# Mutating a minibinder against a Suppressor of fused-like protein

The surface this binder covers is a patch of loops, bordered by helices and strands, that mixes hydrophobic side chains with charged ones. It belongs to a Suppressor of fused-like domain-containing protein from Eubacteriales. Every structure and binding effect described here is computed, and none has been measured.

Target sequence: MAVFMLRYQKITKGGHDMNQKEMDTLIKHYDTYFKQNDCRVLHPVVMEPHIDALLYAPNEAYPFWKLVTAGASDYKMNAPKGALGNRNEYMMFIDASEDMDDQETANWYFAQLMEVALYPKSFNCFITYGHSIEWPAEDGEEMVGAYLEMPQVIDDVGVLRCKLGMLKTAVCLQVVLLNRAEVDRLVEIGPEQFSYFLYPDDGDLHFICERKRSDKF

Starting binder sequence: MSKYEKIEDLLDKIEENYKSPELKKYLAELREEFGKVFKDDEEAKDNLENFIEFILQINEDEEDPDEESDGFVETFIRRMKKYLRRFMR

Structure prediction before any mutation:
Amino acid sequence: MAVFMLRYQKITKGGHDMNQKEMDTLIKHYDTYFKQNDCRVLHPVVMEPHIDALLYAPNEAYPFWKLVTAGASDYKMNAPKGALGNRNEYMMFIDASEDMDDQETANWYFAQLMEVALYPKSFNCFITYGHSIEWPAEDGEEMVGAYLEMPQVIDDVGVLRCKLGMLKTAVCLQVVLLNRAEVDRLVEIGPEQFSYFLYPDDGDLHFICERKRSDKF
Amino acid sequence: MSKYEKIEDLLDKIEENYKSPELKKYLAELREEFGKVFKDDEEAKDNLENFIEFILQINEDEEDPDEESDGFVETFIRRMKKYLRRFMR
């Protein structure tokens, strides 16, 4: 039996602020900065707010998977003065060795992305780059949290903000999954030092997600 | 190496002076020097223009160029410097 995904085309329904024009604008934004236009929609979990995930395959420019939200920005956070923005979308960049055609693997990454995307509404809080989220360890899983960063692996800084309307801009943040040792290190040294350590001036990128990996510290 | 050095010096000046009236002068110098190095690289020039736009947006509202604004500027500067290093290797 062949199972296939179609490029997301549907109009958002009930409880959503994002209309079709906004959705098309966001997809065009991702297409532009990822240098590809062949995303697949992962099957959304019915939830409030409704958030879709779009999956882009590795390409020559960016040889990793891109798993990104569409609809998280429907939730307006209570942002402090001077914040980069008050509506987020989330982008997870996943090592090319992960088999995102395997349903269990794709569902696992989707669940991690949703832990982050649903967090602001669930806890009535503001999150942005430099912030982190922890969740309870599950048996057999190494990743216990997420760290939000400006998108480090996409060359053009224009990826960071998508204007959806005159008064509505989505801030597109990179999500980095962390194991226990990395969360503990983040707490120990703080986000400024942690980001510098993960993305050293003369080093390789350490922000690509893997479900299982050696500690970065 | 020396052709990127002026660009990096300008980035340092922008970071140190982004609250100063001279910010736009340093941004104009940056655009000029970057344009000399990346004359035929439209992607690089687009990246620079997006960078300049974000720096100006941070200062657009004089209401609060505070410590959080300092963190945003530092992040954008570090990102642009890392972008440049891809071409220096």

The 89-residue binder meets the target with its third and fourth helices. Each variant is made from, and compared with, the best design so far, called the baseline.

## D66T

What happens when a binder loop trades aspartate for threonine?

Prediction: The mutation is expected to be harmless, and the baseline stays. Neither side chain makes a lasting contact with the target. Binder Lys82 loses its hydrogen bond to the backbone of target Pro200, at no apparent cost.

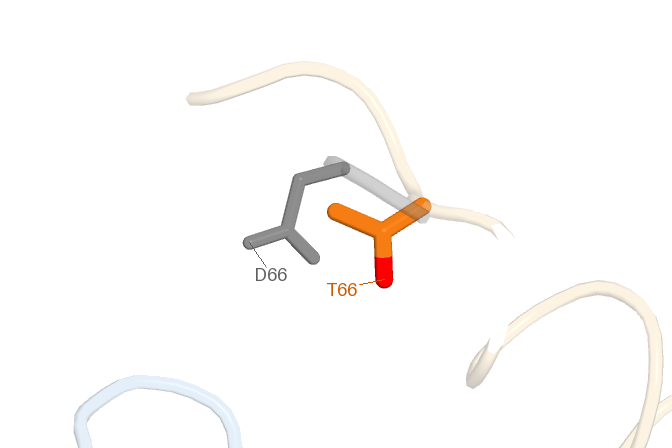
D66T, with no target residue near enough to draw; close-ups show old side chains in gray, new ones in orange and target residues in blue. Here and below, any dashes link polar atoms that lie close in one sampled model; a bond that most other predictions lack is treated as absent in the text.

## G71H and K82R

How does helix 4 fare with two larger side chains?

Prediction: Computed binding goes up, and both mutations enter the baseline. Gly71 only grazes target Tyr129, whereas histidine reaches target Glu192. Arg82 keeps lysine's contact with target Tyr199 but not its bond to the Pro200 backbone, and binder Arg79 loses a backbone bond to target Asp155. The added histidine surface may help, but neither mutation is tested alone.

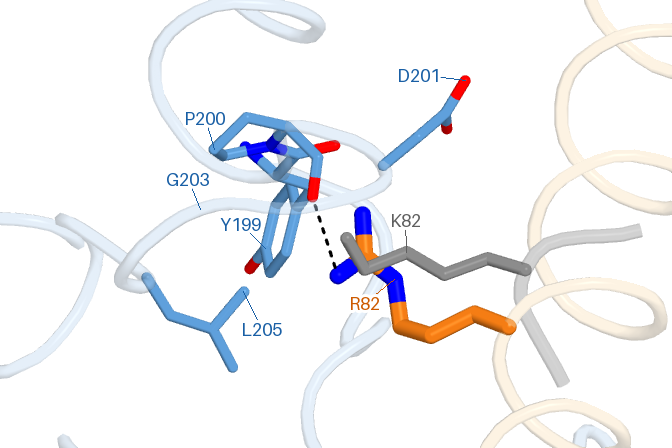
K82R with target Tyr199, Pro200, Asp201 and Leu205.

## Y83K

What follows if a helix 4 tyrosine becomes lysine?

Prediction: The variant is expected to be a far weaker binder and is dropped. Tyr83 rests against target Asp155, and with lysine the binder cannot be placed reliably. Although a positive charge looks suited to aspartate, the broad, rigid ring seems to matter more.

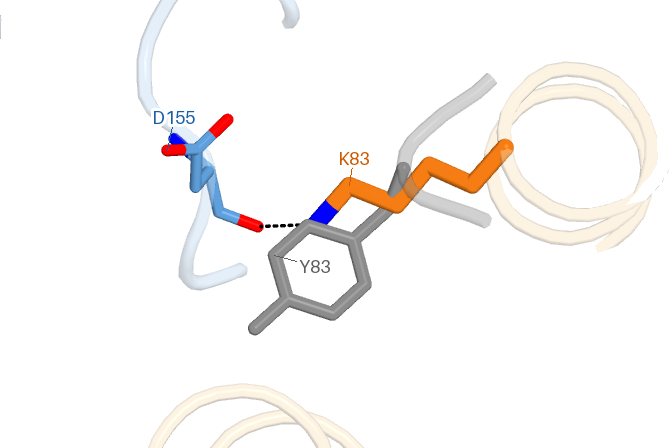
Y83K with target Asp155.

## F54E and R79F

What if helix 3 gives up a phenylalanine and helix 4 gains one?

Prediction: Predicted binding is weaker, so the baseline stands. Phe54 lies against target Val157, Leu160 and Arg161, while glutamate forms a salt bridge with Arg161. Arg79 hydrogen-bonds to the target backbone at Pro151, Ile154 and Asp156. Phenylalanine touches that loop but cannot donate such bonds, a plausible cost, though this pair cannot settle the cause.

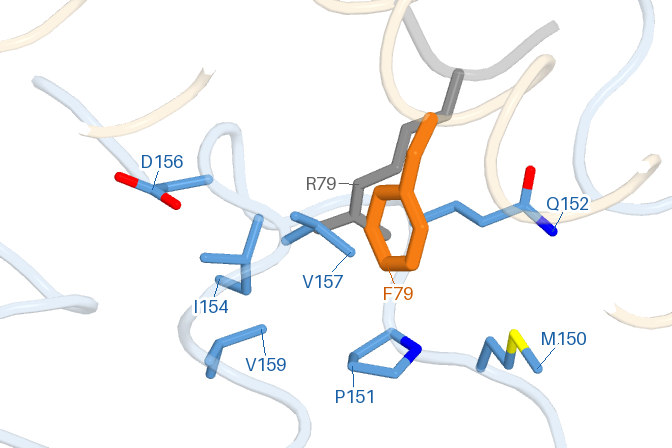
R79F with target Pro151, Gln152, Ile154, Asp156 and Val157.

## H71Q

How does glutamine compare with histidine at this helix 4 position?

Prediction: Computed binding holds level, and His71 stays. Glutamine keeps the contact with target Glu192 and adds a hydrogen bond to it. An exposed bond may gain little because it replaces bonds to water.

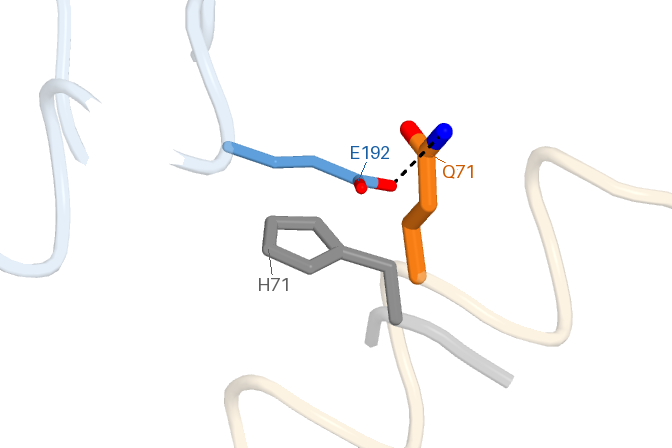
H71Q with target Glu192.

## R78Y and R82V

What comes of replacing two arginines on helix 4?

Prediction: Computed binding goes down, and both arginines stay. Arg78 lies along target Tyr196 and pairs with Asp201, while Arg82 leans on target Tyr199. Neither replacement keeps a stable contact. The binder shifts, and its Glu43 loses the salt bridge to target Lys35. The long arginines probably help hold this edge in place.

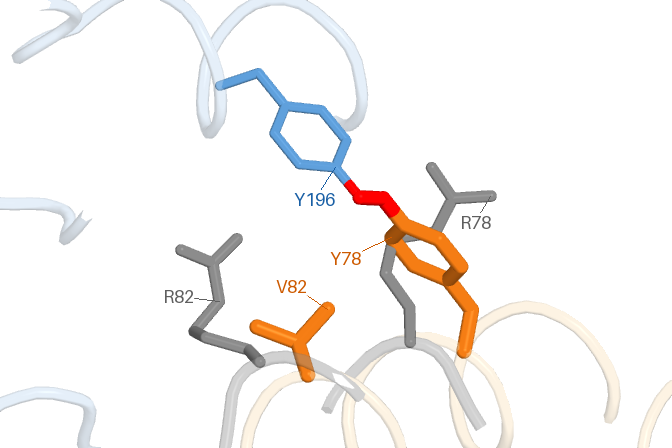
R78Y and R82V with target Tyr196, the old binder overlaid on the new pose.

## N47Y and F51L

What do a new tyrosine and leucine do to helix 3?

Prediction: The pair is predicted to be very harmful and is discarded. Asn47 hydrogen-bonds to the target backbone at Asp155 and Val157 and touches Asp156, while Phe51 only brushes Val157. The variant has no dependable placement. Losing the compact amide is the likelier cause, though Leu51 could also disturb the binder's fold.

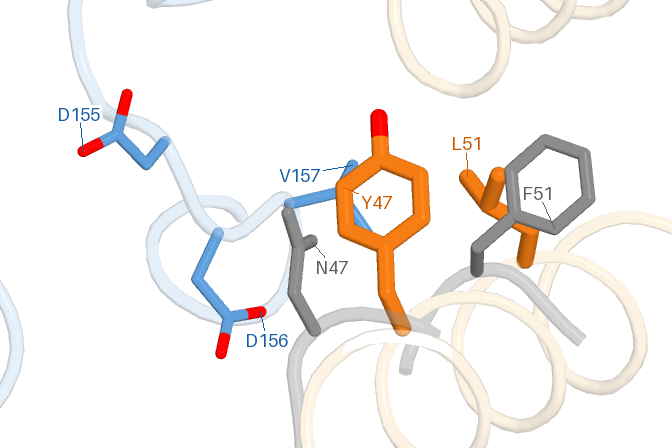
N47Y and F51L with target Asp155, Asp156 and Val157.

## Q57F and R82L

What is the effect of a hydrophobic replacement on each interface helix?

Prediction: A weaker binder is expected, so neither is kept. Phe57 touches target Arg161 but lacks glutamine's hydrogen bond to it. Leu82 still meets target Tyr199, yet binder Arg78 lets go of target Tyr196 and Asp201, and binder Arg79 loses a backbone bond. Nonpolar contact seems a poor substitute for these interactions.

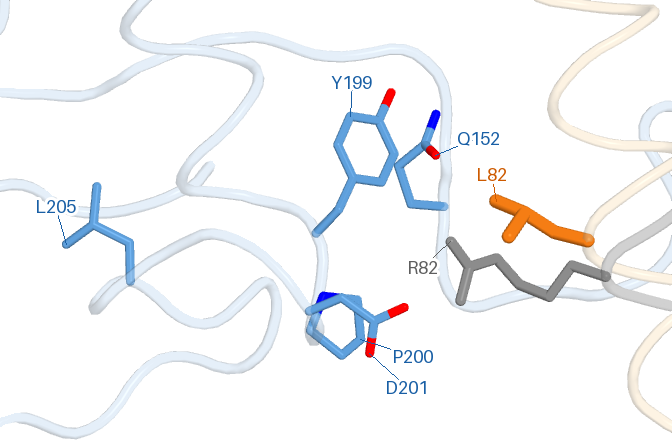
R82L with target Gln152, Tyr199, Pro200, Asp201 and Leu205.

## E68S, E74D and R79H

How does helix 4 respond to three shorter side chains?

Prediction: Predicted binding is much stronger, and all three join the baseline. Glu68 hardly reaches target Tyr129, but Ser68 makes a backbone hydrogen bond with it. Asp74 retains the bond to target Tyr196, despite sitting near negatively charged Glu192. His79 bonds to the target backbone at Gln152, Ile154 and Asp155, and nestles against Gln152, Asp155 and Val157. Binder Glu63 also gains a salt bridge to target Lys81.

Histidine combines a flat ring with hydrogen bonding, which may suit this loop, but the credit belongs to the group.

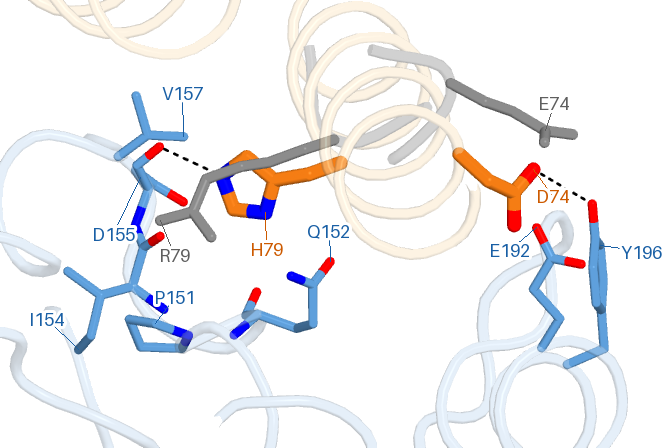
R79H and E74D with target Gln152, Ile154, Asp155, Val157, Glu192 and Tyr196.

## H71Y, R78T and Y83R

What results from changing three positions spread along helix 4?

Prediction: Computed binding falls sharply, and the baseline is retained. Beforehand, His71 touches target Tyr129 and Glu192, Arg78 engages target Ser195, Tyr196 and Tyr199, and Tyr83 covers target Asp155. Afterwards, no trustworthy arrangement emerges. The result echoes Y83K, although any of the three could contribute.

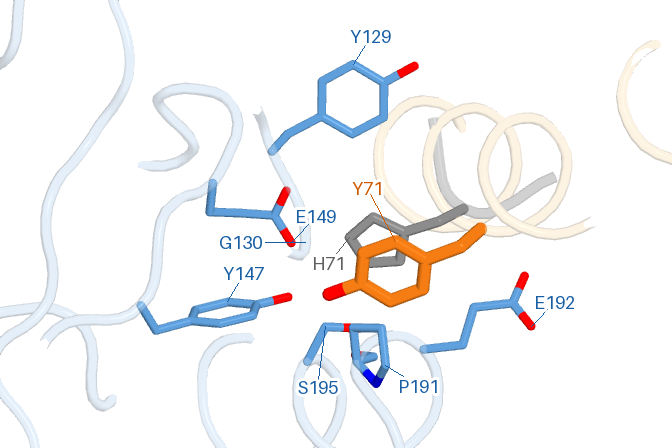
H71Y with target Tyr129, Pro191 and Glu192, the variant overlaid on the earlier pose.

## E63R and F76E

What happens with a reversed charge in a loop and a new one on helix 4?

Prediction: Predicted binding is about the same, and neither mutation is adopted. Arg63 abandons glutamate's salt bridge to target Lys81. Glu76 still touches target Met150 and Val157 but loses phenylalanine's contact with Leu160. A charge beside hydrophobic residues is usually costly, and the contacts do not explain this tolerance.

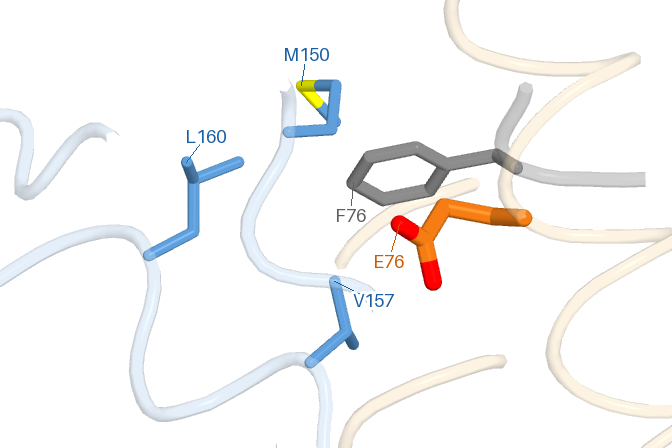
F76E with target Met150, Val157 and Leu160.

## R78F

How does phenylalanine compare with this helix 4 arginine?

Prediction: The mutation is predicted to be very harmful, so Arg78 remains. The ring touches target Gln152, Ser195, Tyr196 and Tyr199, but cannot reproduce arginine's hydrogen bonds to Ser195 and the Tyr199 backbone. Binder residues 54, 71 and 72 lose contacts too. Together with the tyrosine and threonine variants, this suggests the site needs arginine's reach and polar tip.

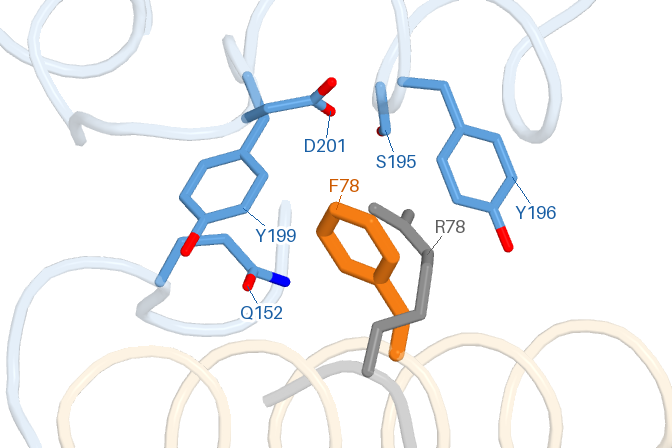
R78F with target Gln152, Ser195, Tyr196, Tyr199 and Asp201.

## F54E

What does this helix 3 mutation do by itself?

Prediction: It is predicted to be helpful and becomes part of the baseline. Glutamate gives up phenylalanine's contacts with target Leu84 and Val157, keeps Leu160 and Arg161, and adds a salt bridge to Arg161. Binder Ser68 gains another hydrogen bond to target Tyr129. Charge pairing seems to outweigh the lost hydrophobic contact. This points to R79F as the earlier liability, although the baseline has since changed.

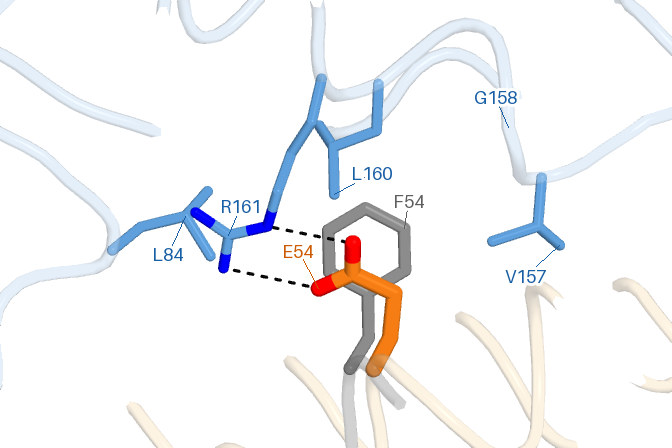
F54E with target Leu84, Val157, Leu160 and Arg161.

## D46R, N50I and T75I

What do an arginine and isoleucine on helix 3 do alongside an isoleucine on helix 4?

Prediction: Predicted binding is far weaker, and the variant is set aside. Arg46 forms a salt bridge with target Asp156, which Asp46 scarcely touches. Ile50 stays against target Val157 and Gly158 but loses asparagine's hydrogen bond to Asp156. Ile75 keeps threonine's contact with target Met150 and trades Gln152 for Glu149. The new salt bridge apparently cannot offset the other changes.

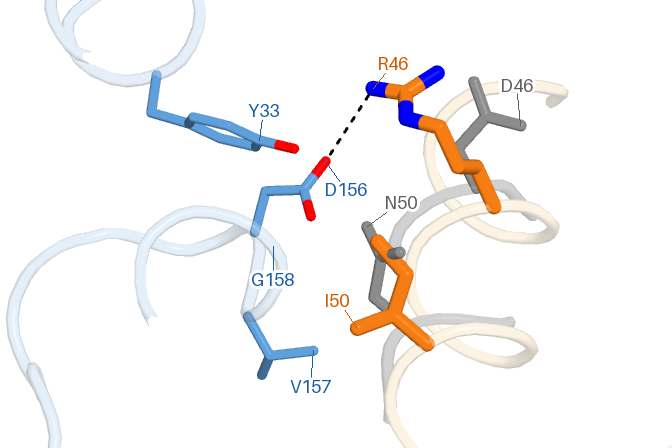
N50I and D46R with target Tyr33, Asp156, Val157 and Gly158.

## D46R, I55V and T75I

What if the third mutation is I55V, also on helix 3?

Prediction: Computed binding is essentially unchanged from the baseline, which stays. Arg46 again pairs with target Asp156, and Ile75 adds target Tyr129 to threonine's contacts. Position 55 has no persistent target contact with either side chain. The comparison implicates N50I in the previous loss, probably because isoleucine cannot hydrogen-bond to Asp156.

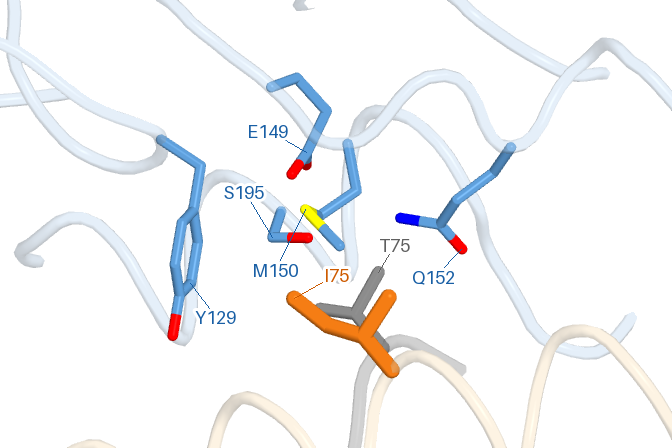
T75I with target Tyr129, Met150 and Gln152.

## E43K, E54D and R86K

What follows from reversing one charge and shortening its neighbor on helix 3, while swapping arginine for lysine on helix 4?

Prediction: This is expected to be a much weaker binder, and it is not kept. Lys43 loses glutamate's salt bridge to target Lys35 and only skims the surface. Asp54 still pairs with target Arg161 but loses contact with Leu160, and Lys86 preserves the salt bridge to target Asp155. Binder Asn47 also loses its hold on target residues 155–157. The charge reversal is a likely cause, but it is not isolated.

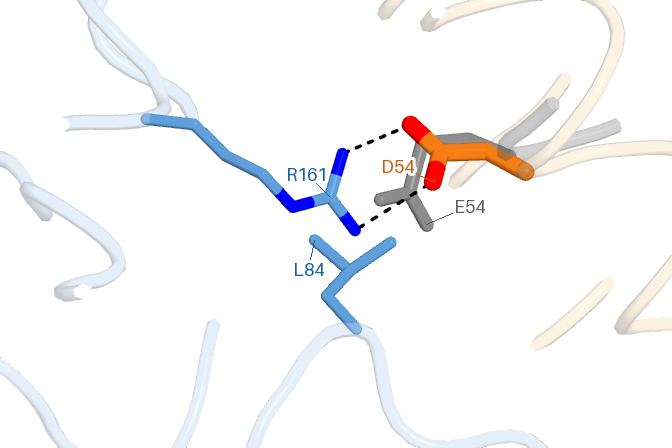
E54D with target Leu84 and Arg161, the old binder overlaid on the new pose.

## The resulting design

The best design carries F54E, E68S, G71H, E74D, R79H and K82R. Its predicted binding is much stronger than the starting binder's, and its interface is modelled with confidence.

Final binder sequence: MSKYEKIEDLLDKIEENYKSPELKKYLAELREEFGKVFKDDEEAKDNLENFIEEILQINEDEEDPDESSDHFVDTFIRHMKRYLRRFMR

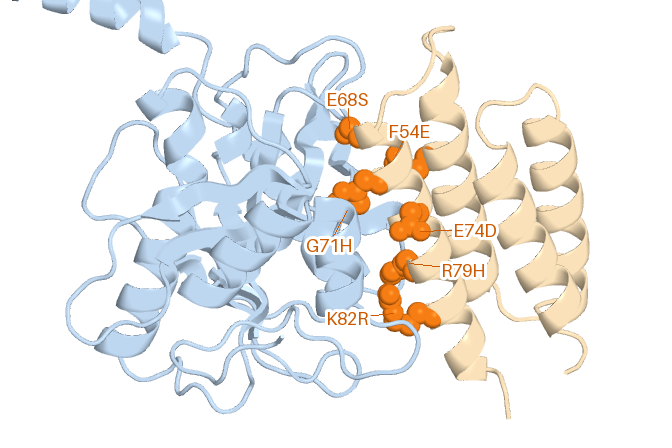
The final complex, with the target in pale blue, the binder in pale orange and mutated side chains as orange spheres.

## What this target wants

The predictions favor compact hydrogen-bonding side chains around target residues 152–157, namely binder Asn47, Asn50 and His79. Beside target Asp155, they favor the ring of Tyr83 and a positive residue at 86. Target Arg161 suits binder Glu54 and Gln57, while target Lys35 pairs with binder Glu43.

Along helix 4, Arg78 has the clearest support, reaching target Tyr196, Tyr199 and Asp201, with Arg82 alongside. Binder Phe72, Thr75 and Phe76 cover target Met150, though 75 and 76 appear tolerant. Binder Ser68 and Asp74 bond to target tyrosines, and position 71 accepts histidine or glutamine.

The predictions argue against replacing the hydrogen-bonding side chains at 47, 50, 78 and 79 with hydrophobic or aromatic hydrocarbon groups, and against a positive residue at 83 or, less certainly, 43. Evidence is firmest for positions 54, 78 and 83, which are tested alone. An extra salt bridge or hydrogen bond does not by itself ensure stronger predicted binding.